Scientist: How does a small helical binder grip a site made largely of strands, where greasy side chains lie beside loops with exposed polar backbone? The target is a DUF3224 domain-containing protein from Pseudomonadota.

Its sequence is: MHATGHFDVKVTPQTPDNPQARASGLARLSLDKQFHGDLDATSQGEMLAAGDGTTSGAYVALEKVTGKLHGRSGTFVLVHRALMVDGTPQEWTVVVVPGSGTGELAGLAGTMTITIAGGKHSYDLGYALPAR

The starting 83-residue minibinder is: SEEEETRQMRAGDFPVLRMHFDVPAEHAWTLLRIALQGRRYSRRGNPEKAQEKLEEVKAVLRENLPDSYDGLASFFRGGVAYQ

Folding the sequences together gives this model.
Amino acid sequence: MHATGHFDVKVTPQTPDNPQARASGLARLSLDKQFHGDLDATSQGEMLAAGDGTTSGAYVALEKVTGKLHGRSGTFVLVHRALMVDGTPQEWTVVVVPGSGTGELAGLAGTMTITIAGGKHSYDLGYALPAR
Amino acid sequence: SEEEETRQMRAGDFPVLRMHFDVPAEHAWTLLRIALQGRRYSRRGNPEKAQEKLEEVKAVLRENLPDSYDGLASFFRGGVAYQ
């Protein structure tokens, strides 16, 4: 099954608050999203990012999504990994964390594709739920 | 420190702007440079100059990235005020 729509996102840089964050130099950021469309939900999450400040970098993120997927209520977690190589974003993967679904979303599995055009973030969540 | 802040902006803020907001590299550089100036004013207890730098960021966003204005303006407001 595919759930599609768009989302609004707020990404907020965070001050390092522990010795490991200060020593590593990794950037820490918070995520807040409002999903619209087939996924009618909000999410909150955290991001770590690294890069050379020019052409190469990466981020990882985890975010907890709360709301309705095609009218089914529950929560689930998305895990992100993205790379930038020679100034070009690559290998952007977004996956439902196995076993993270709750409520009517118990057993949810899927992969989300995100497309950015003209400042608009669009999503396509290809997903499956157990037969029950 | 200023060095740590510069490192964090280069390490995280630049790739986030490039990957998460699809900001072209030249605009990402321009915006980050202005935001660093704003943060320095904020830390030196000069909120008026810090706000002026945030308004410069917003002007660049309106001119070059109008479709992404709300999300990016929020991003840089947090970056100037907290970092």

Colleague: It has to cover nonpolar surface without stranding polar groups. All structures and outcomes here come from computation, not measurement. Each variant is compared with the baseline, the best design so far, and only improvements carry forward.

Scientist: Do Gln8Phe and Phe75Val together make a better or a worse binder?

Colleague: A worse one, by prediction. In the baseline, Gln8 in helix 1 only grazes the target, while Phe75 in helix 4 rests against target Val11 and Pro13. The variant has no reliable modelled placement. Losing that ring may matter, but neither replacement is tested alone.

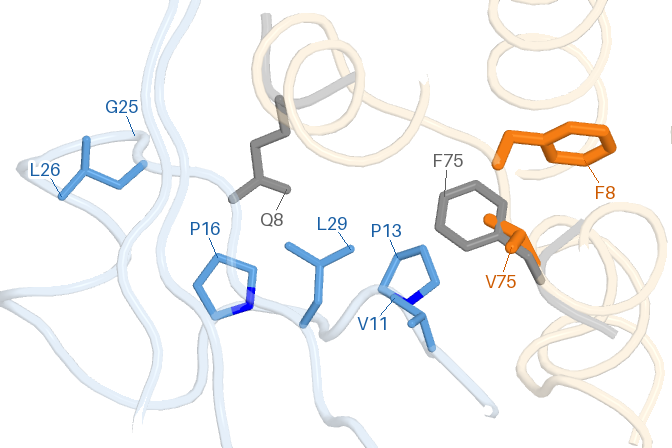
Gln8Phe and Phe75Val near target Val11, Pro13 and Gly25, with old side chains gray, new ones orange and target residues blue. In every panel, a dashed line is a polar contact in that particular model; the description keeps to bonds found in a majority of the models.

Scientist: Does Gly71Ile loosen the binder's hold?

Colleague: No, the predicted hold is about the same. Isoleucine in helix 4 meets target Val9, which glycine hardly reaches, yet the added contact brings no clear gain.

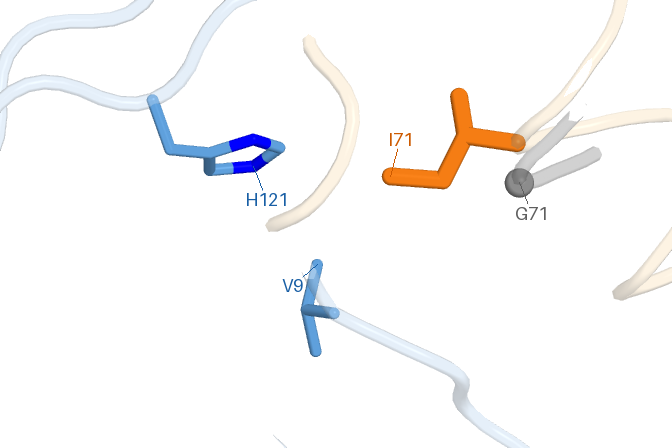
Gly71Ile beside target Val9 and His121.

Scientist: Tell me whether Trp29Arg affects binding.

Colleague: It seems to: predicted binding improves, and this becomes the baseline. Tryptophan in helix 2 has no consistent target contact, whereas arginine hydrogen-bonds to the backbone of target Thr54. A long, flexible donor plausibly suits that loop, though contacts also shift elsewhere.

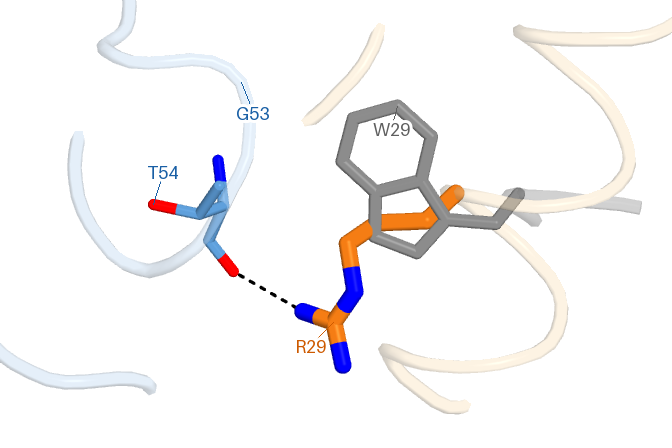
Trp29Arg beside target Gly53 and Thr54.

Scientist: How does Gly12Asp look for binding?

Colleague: Poor; modelled binding deteriorates. Glycine in helix 1 just brushes target Ala27 and Ala49 through Gly51, while aspartate presses against Ala27 and Ala50. A carboxylate probably pays to shed water there, with no charged partner in return.

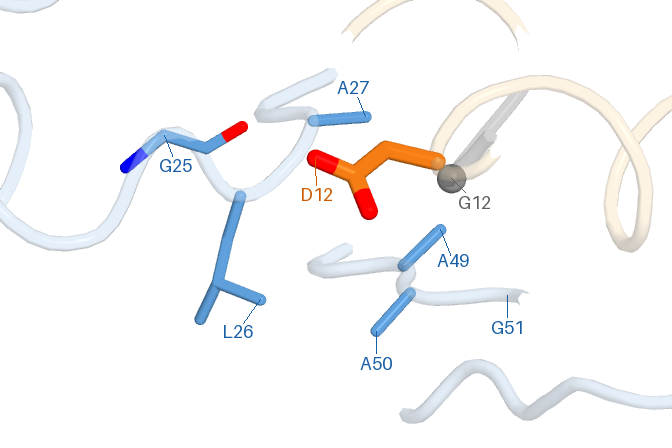
Gly12Asp near target Ala27, Ala50 and Gly51.

Scientist: Is the binder better or worse with Gly71Gln and Gly79Leu?

Colleague: Far better, according to the prediction, and both are kept. These helix 4 glycines offer the target little. Now Gln71 hydrogen-bonds to the backbone of target Gly119, and Leu79 lies against target Pro13. Each seems chemically matched to its partner, but their contributions can't be separated.

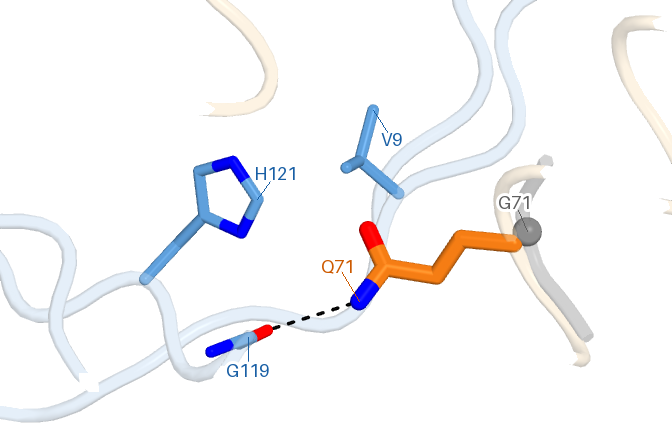
Gly71Gln with target Val9, Gly119 and His121.

Scientist: Do Asp13Leu and His20Ala reduce the hold on the target?

Colleague: No, the computed hold becomes firmer, and both join the baseline. In helix 1, Asp13 scarcely touches the target, whereas Leu13 settles against target Pro13 and Leu29. Ala20 retains histidine's contact with target Tyr59 and its backbone hydrogen bond to target His121. Trading charge for hydrocarbon beside a greasy patch may help, although the gain belongs to the pair.

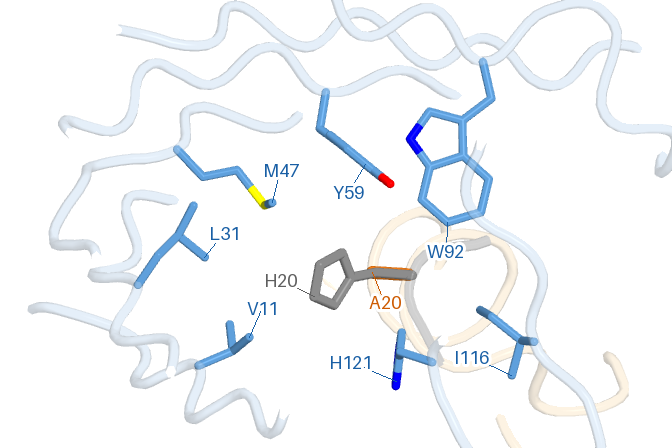
His20Ala among target Met47, Tyr59 and His121.

Scientist: Do Asp22Val and Phe75Tyr affect binding?

Colleague: They seem to: predicted binding weakens. Binder loop residue 22 touches target Ile116 either way. Tyr75 keeps target Val11 and Pro13 but loses target Leu29, as does binder Val16. Poorer coverage of that leucine could be responsible, but so could removing the loop's charge.

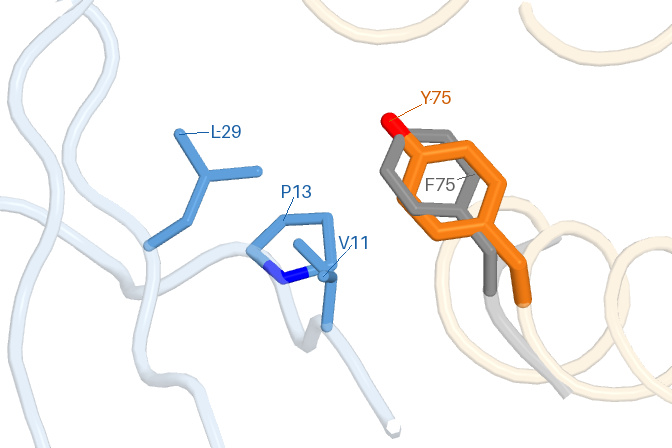
Phe75Tyr with target Val11, Pro13 and Leu29.

Scientist: How does Leu79Phe look?

Colleague: Poor; binding is expected to deteriorate. Both side chains meet target Pro13 from helix 4, so the contacts don't explain the difference. Leucine stays.

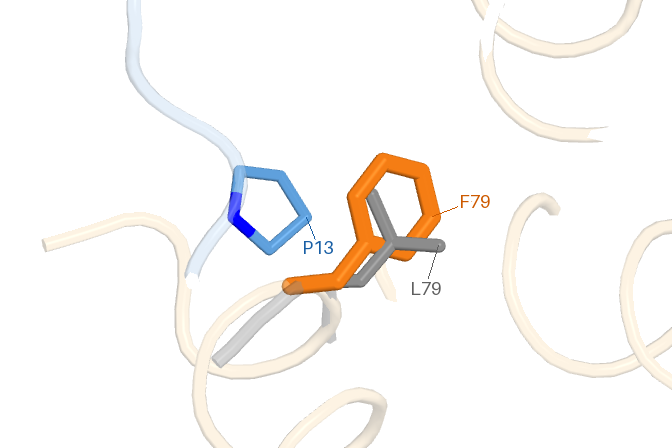
Leu79Phe beside target Pro13.

Scientist: Would Gly12Glu with Gln71Lys give a better or a worse binder?

Colleague: A worse one in the model. Unlike glycine, Glu12 hydrogen-bonds to the backbone of target Leu26 and Ala27. Lys71 preserves the bond to target Gly119 and adds contacts with target Val9 and His121. However, the hydrogen bonds from binder Ala11 to target Gly51 and from binder Arg29 to target Thr54 disappear. The new contacts may come at the expense of the existing fit.

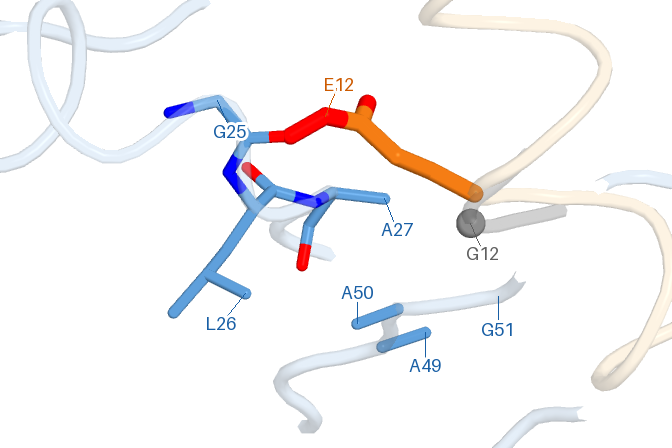
Gly12Glu near target Gly25, Leu26 and Ala27.

Scientist: Does Met9Arg weaken the hold?

Colleague: No, the predicted hold is essentially unaffected. Methionine in helix 1 has no lasting target contact, while arginine reaches target Pro16 and Gly25 through Ala27, forming hydrogen bonds to the target backbone. Meanwhile binder Ala11 loses its bond to target Gly51, and binder Leu13 leaves target Leu29. Gains and losses may cancel.

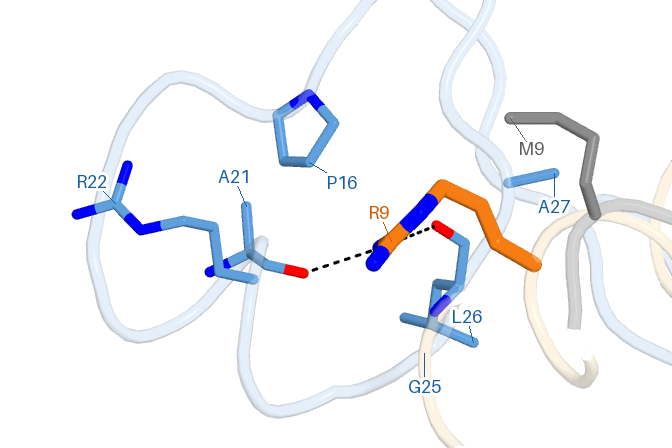
Met9Arg near target Pro16, Ala21, Gly25 and Leu26.

Scientist: Tell me whether Leu13Phe and Asp22Arg change binding.

Colleague: They don't appear to, in the prediction. Phe13 keeps leucine's partners and adds target Ala27, while Arg22 touches target Trp92 as well as Ile116. Possibly offsetting this, binder Met19 loses target Pro89 and binder Arg29 loses its hydrogen bond. The baseline stands.

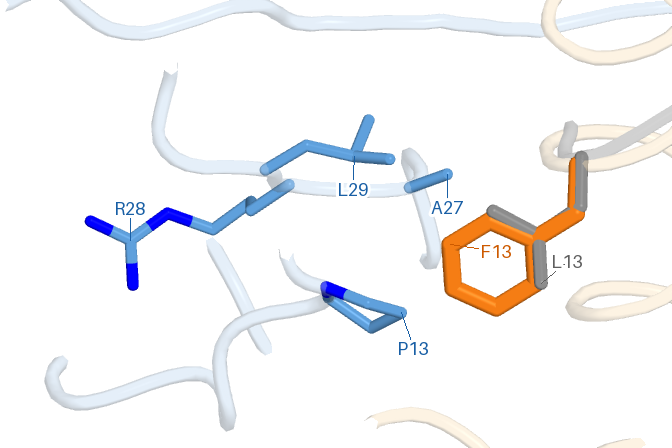
Leu13Phe with target Pro13, Ala27 and Leu29.

Scientist: How do Leu13Ile and Arg18Phe look for binding?

Colleague: Unfavorable; computed binding declines. Isoleucine only skims target Pro13 and Ala27, giving up leucine's contact with target Leu29. Also in helix 1, Phe18 keeps target Met84 and adds Pro89, but cannot supply arginine's hydrogen bond to the backbone of target Gly87. Either loss could account for the result.

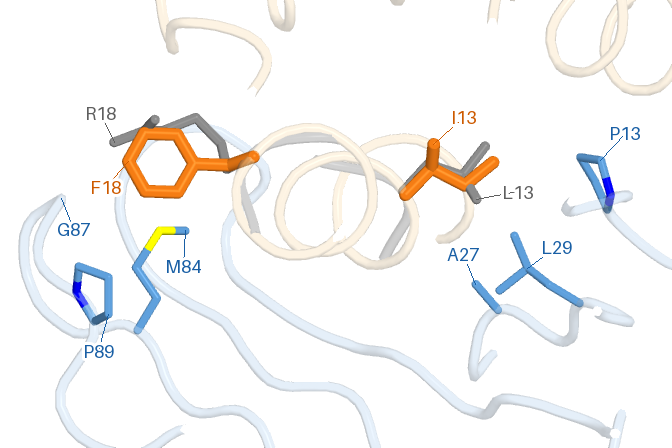
Leu13Ile and Arg18Phe with target Pro13, Leu29, Met84 and Gly87.

Scientist: Does Tyr82Leu make the binder better or worse?

Colleague: Better, by prediction, and it enters the baseline. Tyrosine in this loop near the binder's end has no stable target contact. Leucine nestles against target Pro13, Gln14 and Thr15, plausibly extending the surface covered by helix 4. The gain comes even though binder Arg29 loses its bond to target Thr54.

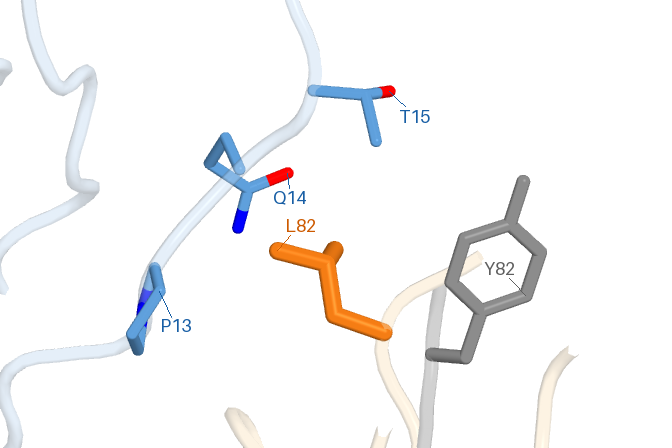
Tyr82Leu beside target Pro13, Gln14 and Thr15.

Scientist: Do Gln8Lys and Ala20Val reduce the hold?

Colleague: No, the modelled hold stays comparable. Lys8 has only a glancing contact with target Gly25, on which glutamine now rests. Val20 retains alanine's interactions and adds target Met47. There seems to be room for valine, but neither replacement is kept.

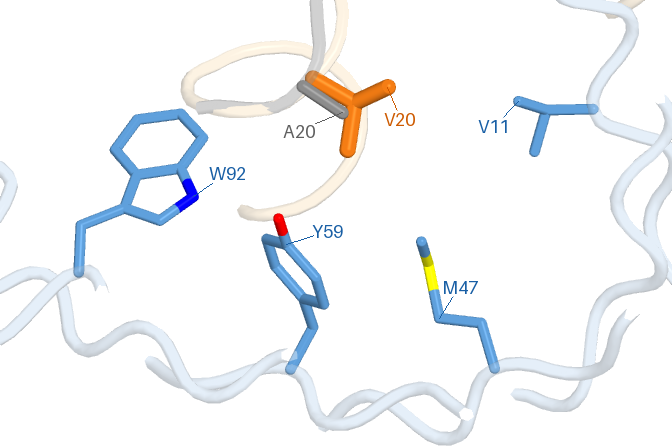
Ala20Val among target Val11, Met47, Tyr59 and Trp92.

Scientist: Is binding affected by Asp22Glu and Gln83Leu?

Colleague: Apparently not; predicted binding is much the same. Glutamate meets target Ile116 just as aspartate does, and the binder's terminal residue hardly reaches target Thr15 with either side chain.

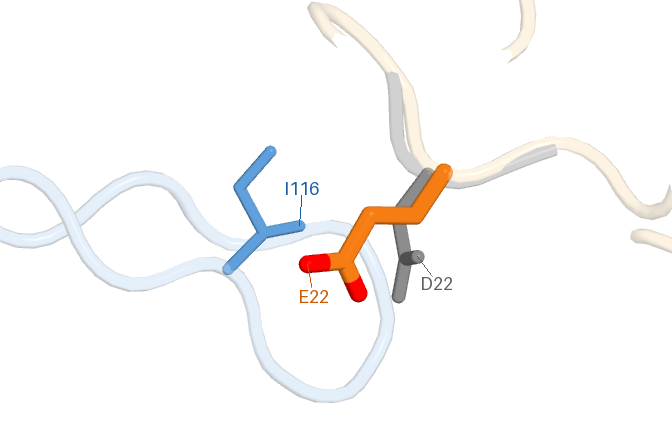
Asp22Glu beside target Ile116.

Scientist: How does Leu82His look for binding?

Colleague: Poor; predicted binding falls off. Histidine gives up leucine's contacts with target Pro13, Gln14 and Thr15, and the return of binder Arg29's hydrogen bond doesn't compensate. Since tyrosine also fails to settle here, this spot seems to prefer an aliphatic side chain to a polar ring.

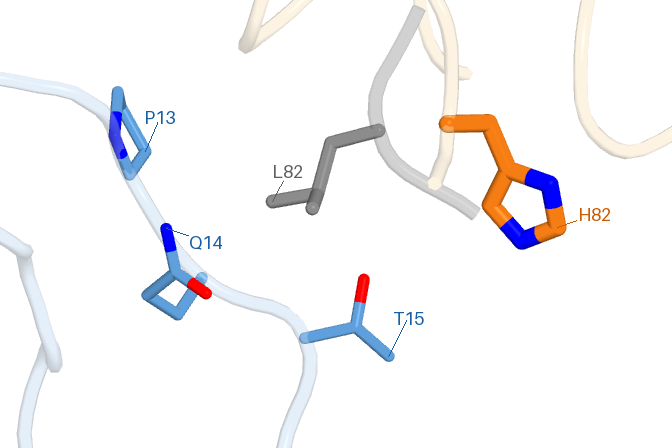
Leu82His beside target Pro13, Gln14 and Thr15.

Scientist: Which design comes out best overall?

Colleague: The one carrying Asp13Leu, His20Ala, Trp29Arg, Gly71Gln, Gly79Leu and Tyr82Leu. It is predicted to be far better than the start, with a confidently modelled interface.

Its sequence is: SEEEETRQMRAGLFPVLRMAFDVPAEHARTLLRIALQGRRYSRRGNPEKAQEKLEEVKAVLRENLPDSYDQLASFFRGLVALQ

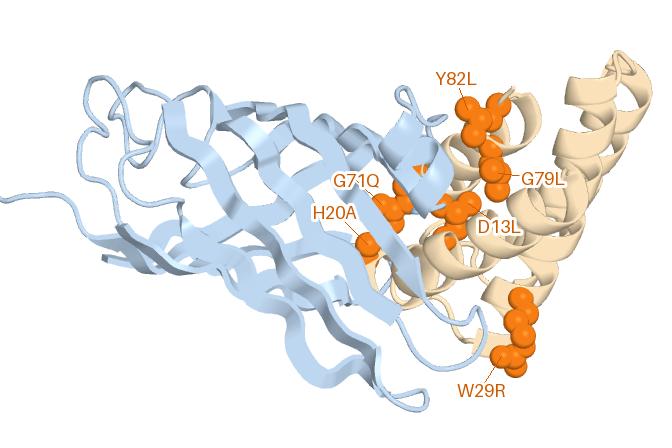
The whole final complex, with the target pale blue, the binder pale orange and side chains that differ from the start as orange spheres.

Scientist: So what does this target want from a binder?

Colleague: The predictions favor nonpolar coverage of target Val11, Pro13 and Leu29, supplied by binder Phe21 and Phe75, Val16, and leucines at 13, 79 and 82. Binder Phe14 and Met19 cover the patch around target Met84, although neither is varied. Hydrogen bonds to the target's loop backbone complement this packing, from binder Arg18 to target Gly87 and from binder Gln71 to target Gly119. Arginine is favored over tryptophan at binder position 29, though its bond doesn't persist. Binder position 20 bonds through its backbone, so a small side chain appears sufficient.

In the binder, the predictions favor keeping glycine at 12 over an acidic residue, and avoiding phenylalanine at 79 and polar rings at 82. They also suggest leaving Phe75 and Arg18 alone, though that evidence comes from paired replacements. Extra contacts aren't enough by themselves, so weigh each against what it displaces elsewhere.